# Editing a nanobody against adenosylmethionine decarboxylase

The target is adenosylmethionine decarboxylase from Bacteroidales, possibly a single domain of it: MKHRFKGSHILAEFYGISNTNDDKDSLKLCLENCCEQARLTLMKFDHVVFPNGGYTAFALLAESHISIHTYPEYRSIFLDVFTCGDADTMKIIDLLSDYYQPEEKQIKVIERGNDNLNMQ

The starting binder is a nanobody: QVQLVESGGGLVQSGDSLRLSCTASGRISSFYVIGWYRQAPGKRRELVADIFSSGRINYADSVKGRFTISRDNTKDTVYLQMNSLKPEDTAVYYCNAVSRRPPEAYWGKGTQVTVSS

Predicted starting complex, target first:
Amino acid sequence: MKHRFKGSHILAEFYGISNTNDDKDSLKLCLENCCEQARLTLMKFDHVVFPNGGYTAFALLAESHISIHTYPEYRSIFLDVFTCGDADTMKIIDLLSDYYQPEEKQIKVIERGNDNLNMQ
Amino acid sequence: QVQLVESGGGLVQSGDSLRLSCTASGRISSFYVIGWYRQAPGKRRELVADIFSSGRINYADSVKGRFTISRDNTKDTVYLQMNSLKPEDTAVYYCNAVSRRPPEAYWGKGTQVTVSS
Repeated sequence: MKHRFKGSHILAEFYGISNTNDDKDSLKLCLENCCEQARLTLMKFDHVVFPNGGYTAFALLAESHISIHTYPEYRSIFLDVFTCGDADTMKIIDLLSDYYQPEEKQIKVIERGNDNLNMQ
Repeated sequence: QVQLVESGGGLVQSGDSLRLSCTASGRISSFYVIGWYRQAPGKRRELVADIFSSGRINYADSVKGRFTISRDNTKDTVYLQMNSLKPEDTAVYYCNAVSRRPPEAYWGKGTQVTVSS
């Protein structure tokens, strides 16, 4: 696998989520599955649960990260997914969409870095 | 400015039914989602049921089959029909709504439901 000076950062907003699923074990299992299917390596996971039932979760990947911020009172979640190289970052978003079942999504993709595999 | 007013709470026995109402000072059809949360002493506030502008309805697992949410847009009111009540349903029940533009969350002051065994 080549180490490339290239990555994809997805900023996603999920709306219309009634249950943000604050169960730590369920969320960790979901993130493990997401990483397995996207061929990424989950290194560490942690979360902090707030009094209103919302949480912030962070998954440290060998290739970058996934962060999740929930707003139960707005039925909403903000997601950040960054992966290096040619990893299928959008697949993580699709799997998280299956987990959270939002009614609406807003997605912005930011390409970072650049490498030229063909030296001429 | 939107106000949400809950009513219909009270003291009942296990197995009884209650109907909660949430009346909005504005048009309920303009909300993206409206529904009910509850909070028991010493516990976090939890979703009970909600209904989206799309018609999608969600229930907490603990109330499925016993509670029914509905809305009447002509009266700007959302109802929670609570059947087969259990002591575990004892809580303050709050109406909550989210507008779309701008995204604002609104809460009622709550209504107490107490279910004795």

Residues are numbered sequentially along each chain, not by an antibody convention. Every structure and every effect on binding described here comes from computation, not experiment.

The site spans the target's Y15 and the loop after it, a helical stretch from P72 to Y74, the adjoining R75, and a strand carrying the acidic E103 and E104. At the start, the binder's first two recognition loops, CDR1 and CDR2, lie against target G16 and these glutamates, while CDR3 covers target E73 and Y74. Binder V33, Y37, D50 and N96 surround target R75.

Each variant is made from the best design so far, called the working design, and compared with it.

## D50W

By the model's reckoning, D50W is a far weaker binder than the starting design. In CDR2, D50 forms a salt bridge with target R75 and a hydrogen bond with target S18. With tryptophan there, the complex cannot be modelled reliably. A bulky, neutral ring probably deprives the arginine of its countercharge and crowds its surroundings. D50 stays.

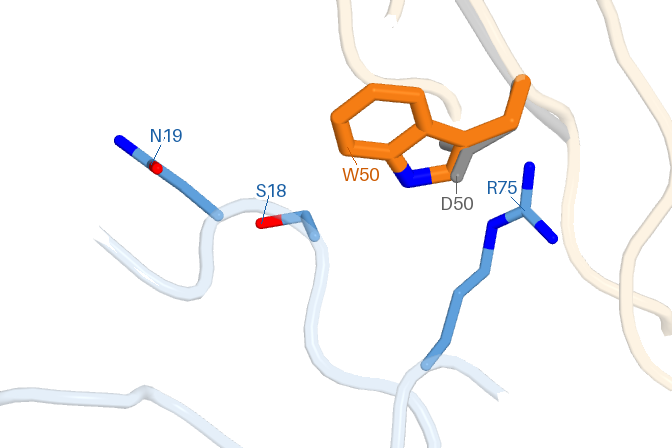
D50W, with the old side chain in gray, the new one in orange, and target S18, N19 and R75 in blue. Throughout, dashed lines are the polar contacts of just the one model drawn; the text follows the consensus of the predictions, so the two can differ.

## N96Y

N96Y is predicted to bind more favorably than the working design. At the base of CDR3, asparagine hydrogen-bonds to target R75, whereas the longer tyrosine reaches the backbone of target E73.

CDR2 adjusts too. F52 picks up target I17, and S53 and the S54 backbone gain hydrogen bonds to target E103. Meanwhile, D50 loses its bond to target S18, and R56 loses its bond to target G16 and its packing against E103. The benefit may therefore reflect both tyrosine's reach and a reseated interface. N96Y is carried forward.

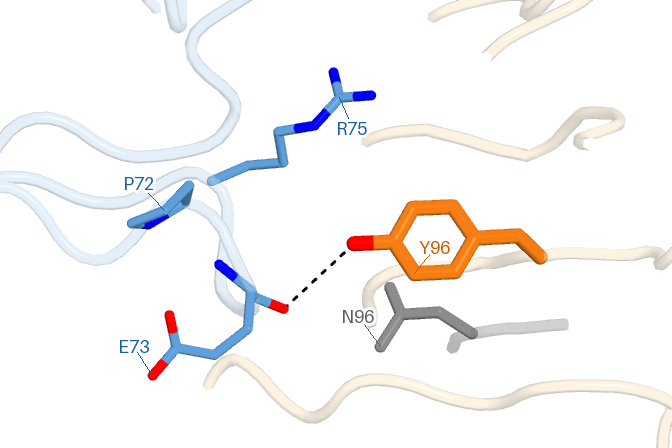
N96Y beside target P72, E73 and R75.

## S53K + R101V

This pair is expected to leave the binder holding the target less tightly. S53 in CDR2 hydrogen-bonds to target E103, and R101 in CDR3 forms a salt bridge with target E104. The variant has no dependable structure to inspect. Valine cannot keep the salt bridge, and lysine may be too long to stand in for serine, but their effects cannot be separated. Neither edit is kept.

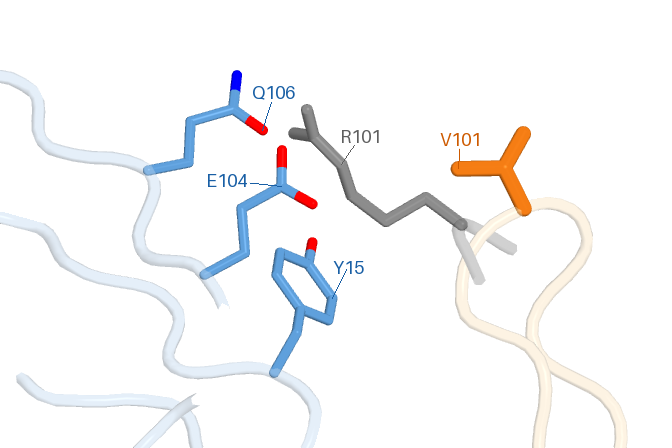
R101V near target Y15, E104 and Q106, with the variant laid onto the earlier design's pose.

## V98P + P103F

If you make these two CDR3 edits, predicted binding drops sharply. V98 rests against target Y74 and R75, and P103 against target Y15, but where their replacements sit is uncertain. Adding one proline and removing another changes where the backbone can bend, so the loop may lose its shape, or phenylalanine may simply be too large. Both edits are dropped.

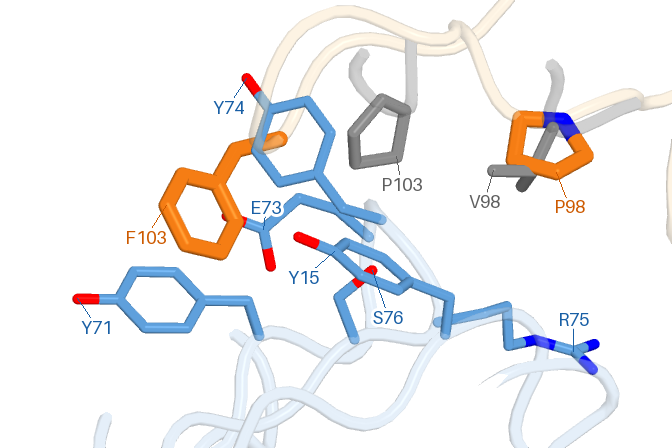
V98P + P103F laid onto the earlier design's pose, near target Y15, E73, Y74 and R75.

## R101K

The model rates R101K a much weaker binder than the working design. It also finds no convincing placement for the variant. Lysine keeps the positive charge that pairs with target E104, but it is shorter and lacks arginine's flat guanidinium group, which can engage both oxygens of a carboxylate. Charge alone seems insufficient, and R101 stays.

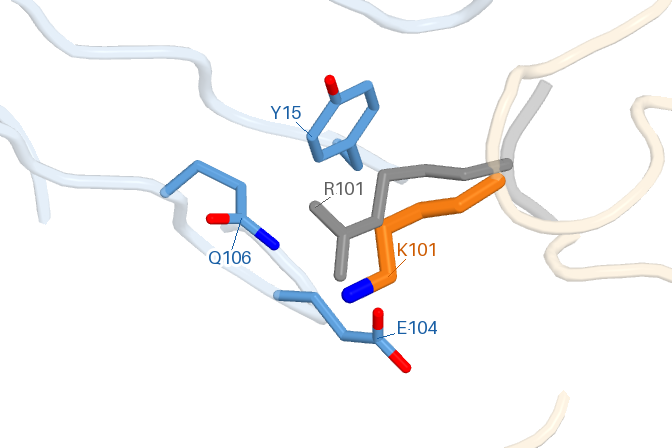
R101K beside target Y15, E104 and Q106.

## Y32H

Y32H is computed to bind more favorably than the working design. This CDR1 tyrosine lies against target Y15, G16, E103 and E104, and hydrogen-bonds to E104. Histidine keeps all of that except the contact with E103. With nothing new formed, the contacts do not explain the gain, though a smaller polar ring may fit more comfortably. Y32H joins the working design.

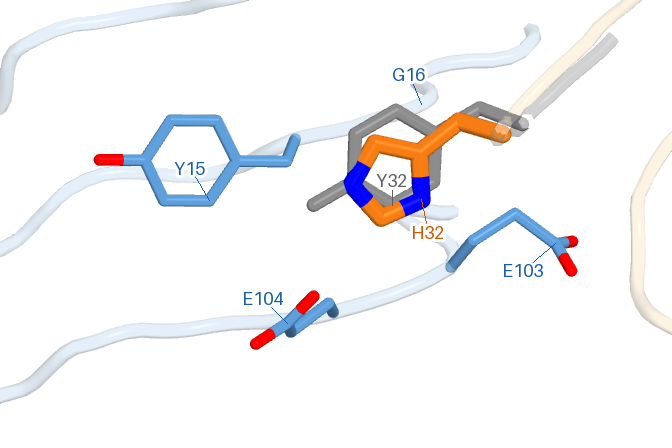
Y32H among target Y15, G16, E103 and E104.

## F52L

F52L leaves predicted binding about as tight as before. In CDR2, phenylalanine covers target G16, I17, S18 and E103. Leucine keeps G16 and E103 and trades the others for target R75.

Elsewhere, small additions include binder Y37 touching target E73 and binder R44 touching target P51, while hydrogen bonds from H32 to target E104 and from Y37 to target R75 disappear. Gains and losses appear to cancel, and the working design retains F52.

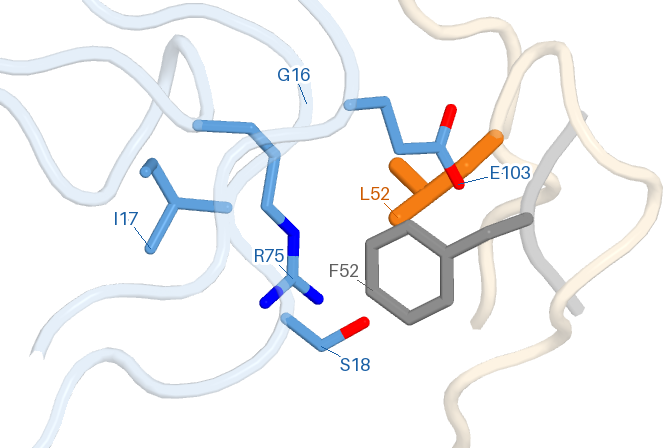
F52L beside target G16, I17, S18, R75 and E103.

## S53Y + P103I

Make these edits together and computed binding falls steeply. Y53 only grazes target E103, where serine makes a hydrogen bond. I103 keeps proline's contact with target Y15 and adds Y74.

Binder R100 gains a salt bridge to target E104, but H32 loses its hydrogen bond to that residue, and V33 and R56 lose packing against target R75 and Q101, respectively. Replacing the small serine with a bulky ring is a plausible cause, although this variant does not isolate it. The pair is set aside.

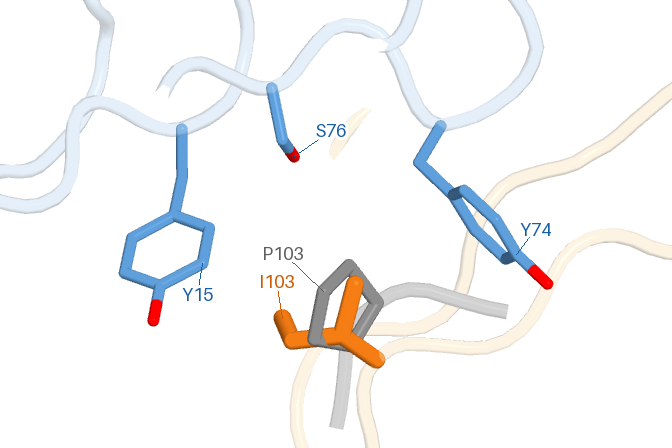
P103I beside target Y15, Y74 and S76.

## F52Y

By the model's estimate, F52Y is a far weaker binder than the working design. The edit adds only a hydroxyl to the ring covering target G16 to S18 and E103, yet no trustworthy complex emerges. There may be no room for that group, or it may be buried without a hydrogen-bonding partner. The edit is discarded.

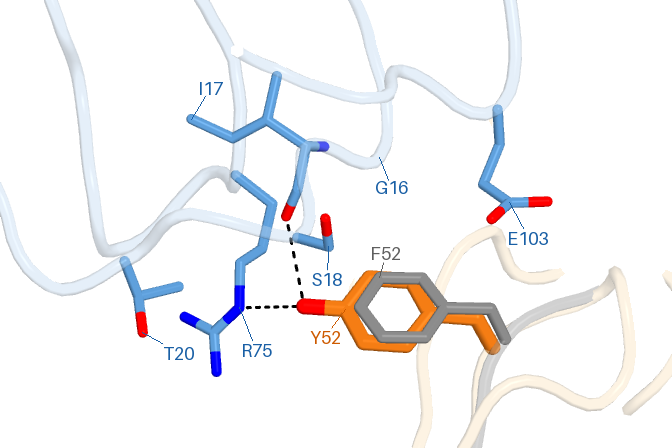
F52Y near target G16, I17, S18, T20, R75 and E103.

## A105P

In complex with the target, A105P is predicted to bind more favorably than the working design. Near the end of CDR3, alanine now touches only target Y74, whereas proline lies against both E73 and Y74. Its ring offers more nonpolar surface and may also steady the loop, which apparently outweighs the loss of the hydrogen bond from H32 to target E104. A105P is carried forward.

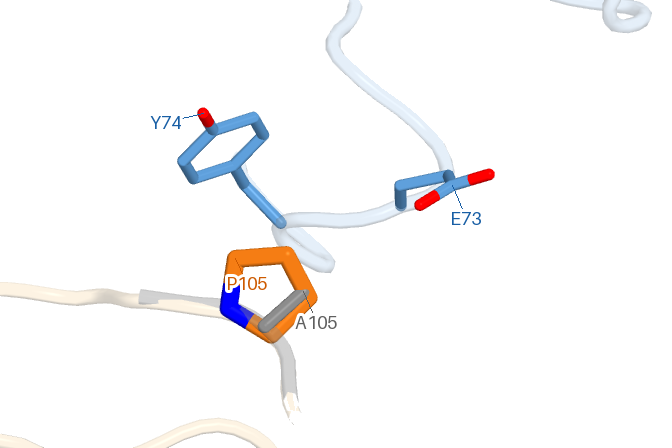
A105P beside target E73 and Y74.

## D50R

D50R is expected to leave the binder far less tightly attached. It removes the salt bridge to target R75, and the model cannot settle on a bound arrangement. Repulsion between the arginines is a likely contributor. Since neutral tryptophan also fares badly, the position seems to need a small, acidic side chain, and D50 stays.

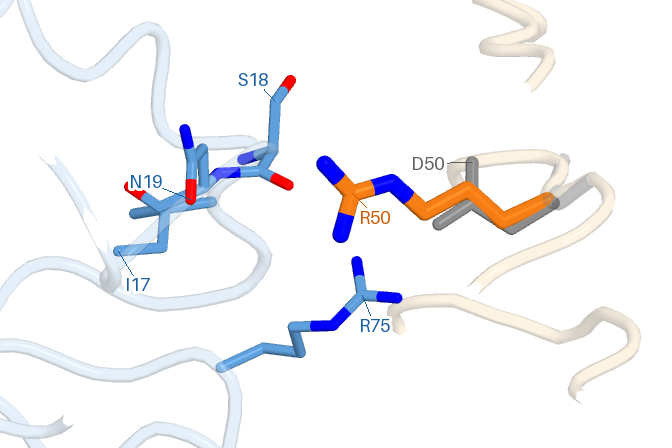
D50R laid onto the earlier design's pose, near target I17, S18, N19 and R75.

## R56N

If you make R56N, predicted binding goes down. In the working design, this CDR2 arginine hydrogen-bonds to target S18 and the backbone of target Q101, and forms a salt bridge with target E103. Asparagine merely brushes S18, presumably because it has neither the length nor the charge to serve those partners. R56 is retained.

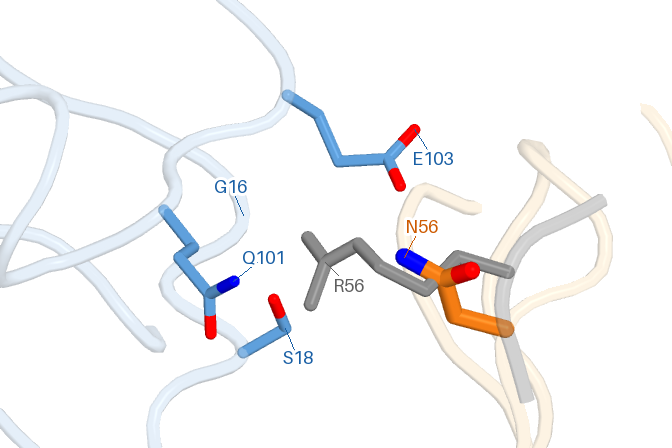
R56N near target G16, S18, Q101 and E103.

## R56S

The model judges R56S a much weaker binder than the working design. Serine keeps none of arginine's interactions and makes no consistent contact with the target. A new hydrogen bond from framework R44 to the backbone of target P51 evidently does not compensate. Serine is shorter than asparagine and fares worse, which suggests that reach matters. R56 again stays.

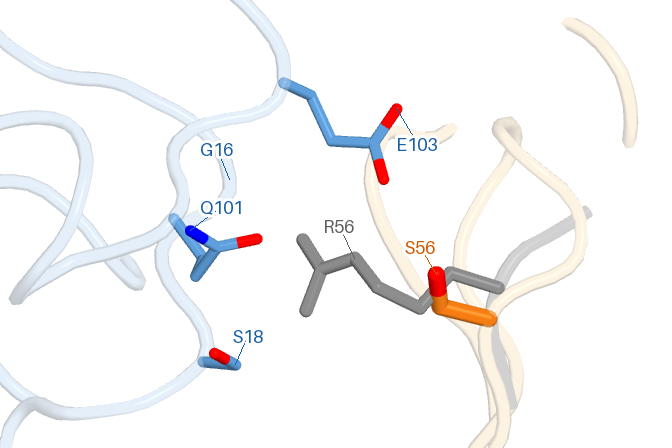
R56S near target G16, S18, Q101 and E103.

## F52L + P103I

This variant is predicted to bind the target more favorably than the working design does. L52 touches target S18 and E103 but gives up G16 and I17, while I103 extends from target Y15 to Y74. H32 regains its hydrogen bond to target E104, R56 gains one to target Q101, and Y37 loses its bond to target R75.

F52L alone is neutral in an earlier background, so isoleucine's wider packing is an attractive explanation, but P103I is never tested alone. The result also points suspicion at S53Y in the earlier pair, and shows that an edit from a losing combination can be useful in another. Both edits are kept.

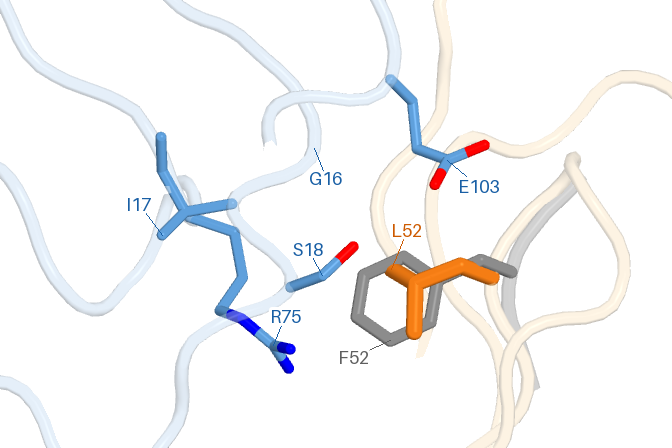
F52L among target G16, I17, S18, R75 and E103.

## R56I

R56I is expected to loosen binding a great deal. Arginine now lies along target S18 and hydrogen-bonds to target Q101. Isoleucine's side chain could offer packing but no hydrogen bond, and the variant cannot be placed with confidence. Like the other replacements here, it suggests a need for a long side chain with a polar tip. The edit is dropped.

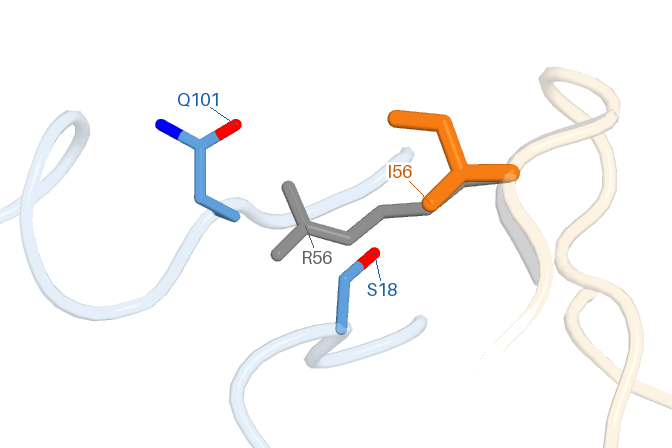
R56I laid onto the earlier design's pose, near target S18 and Q101.

## I103L

With I103L, computed binding goes down sharply. Leucine touches target Y15 and Y74 just as isoleucine does, so its own contacts do not explain the loss.

The clearest change is at binder H32, which leaves target G16 and E104 and hydrogen-bonds to the backbone of target Y74 instead. Y37 and L52 gain packing against target E73 and G16, respectively. Moving the side chain's branch point may unsettle the neighboring CDR1, and I103 stays.

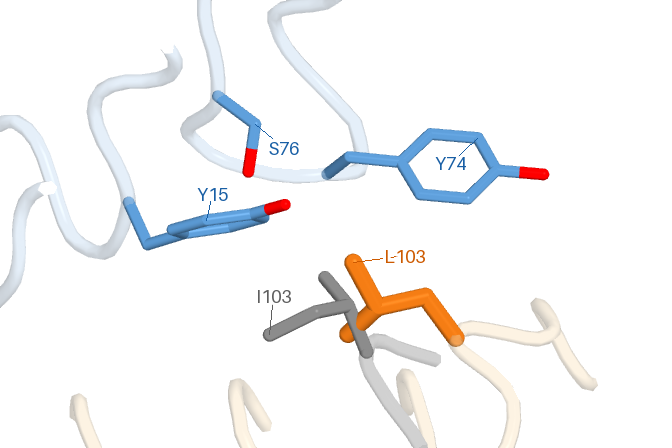
I103L beside target Y15, Y74 and S76.

## L52I

By the model's reckoning, L52I is a far weaker binder than the working design. Leucine sits against target S18 and E103, while the isoleucine variant yields no reliable complex. Isoleucine branches next to the backbone, unlike leucine and phenylalanine, and may put bulk where CDR2 cannot accept it. L52 is retained.

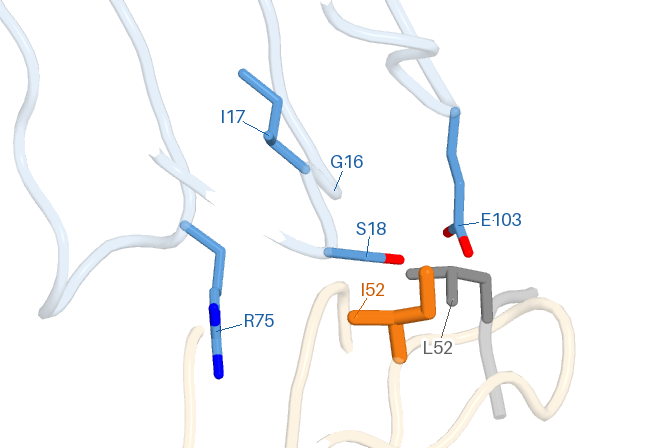
L52I near target G16, I17, S18, R75 and E103.

## The final design

The best design carries Y32H + F52L + N96Y + P103I + A105P and is predicted to bind far better than the start, with a confidently modelled interface.

Its sequence is: QVQLVESGGGLVQSGDSLRLSCTASGRISSFHVIGWYRQAPGKRRELVADILSSGRINYADSVKGRFTISRDNTKDTVYLQMNSLKPEDTAVYYCYAVSRRPIEPYWGKGTQVTVSS

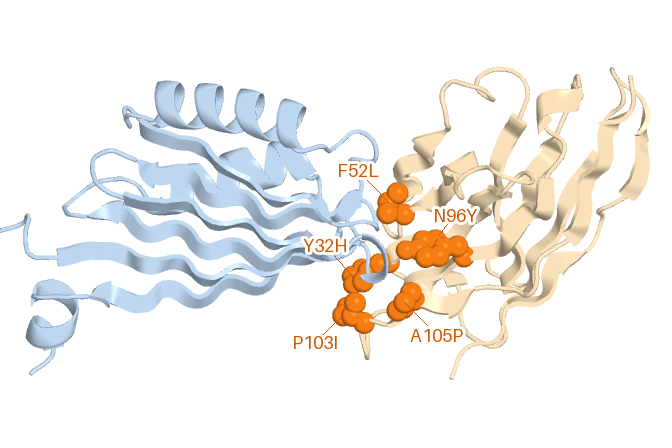
The whole final complex, with the target in pale blue, the binder in pale orange, and side chains that differ from the start as orange spheres.

## What this target wants from a binder

The predictions favor closely matched polar partners: a short acid at binder position 50 for target R75, arginine at 101 for target E104, and arginine at 56 reaching target S18 and Q101. Serines at 53 and 54 hydrogen-bond to target E103, though neither is tested alone.

Around these, the predictions favor compact packing. Histidine at 32 fits against target Y15 and E104, and leucine or phenylalanine suits 52. In CDR3, tyrosine at 96 reaches the backbone of target E73, while V98, I103 and P105 gather around target Y74.

They disfavor bulky or positive residues at 50, shorter side chains at 56, lysine at 101, tyrosine or isoleucine at 52, and leucine at 103. Large residues at 53 and proline at 98 are also suspect, on the evidence of paired edits only. At this site, even a swap that preserves charge or size can cost much of the predicted binding, so side-chain shape deserves equal attention.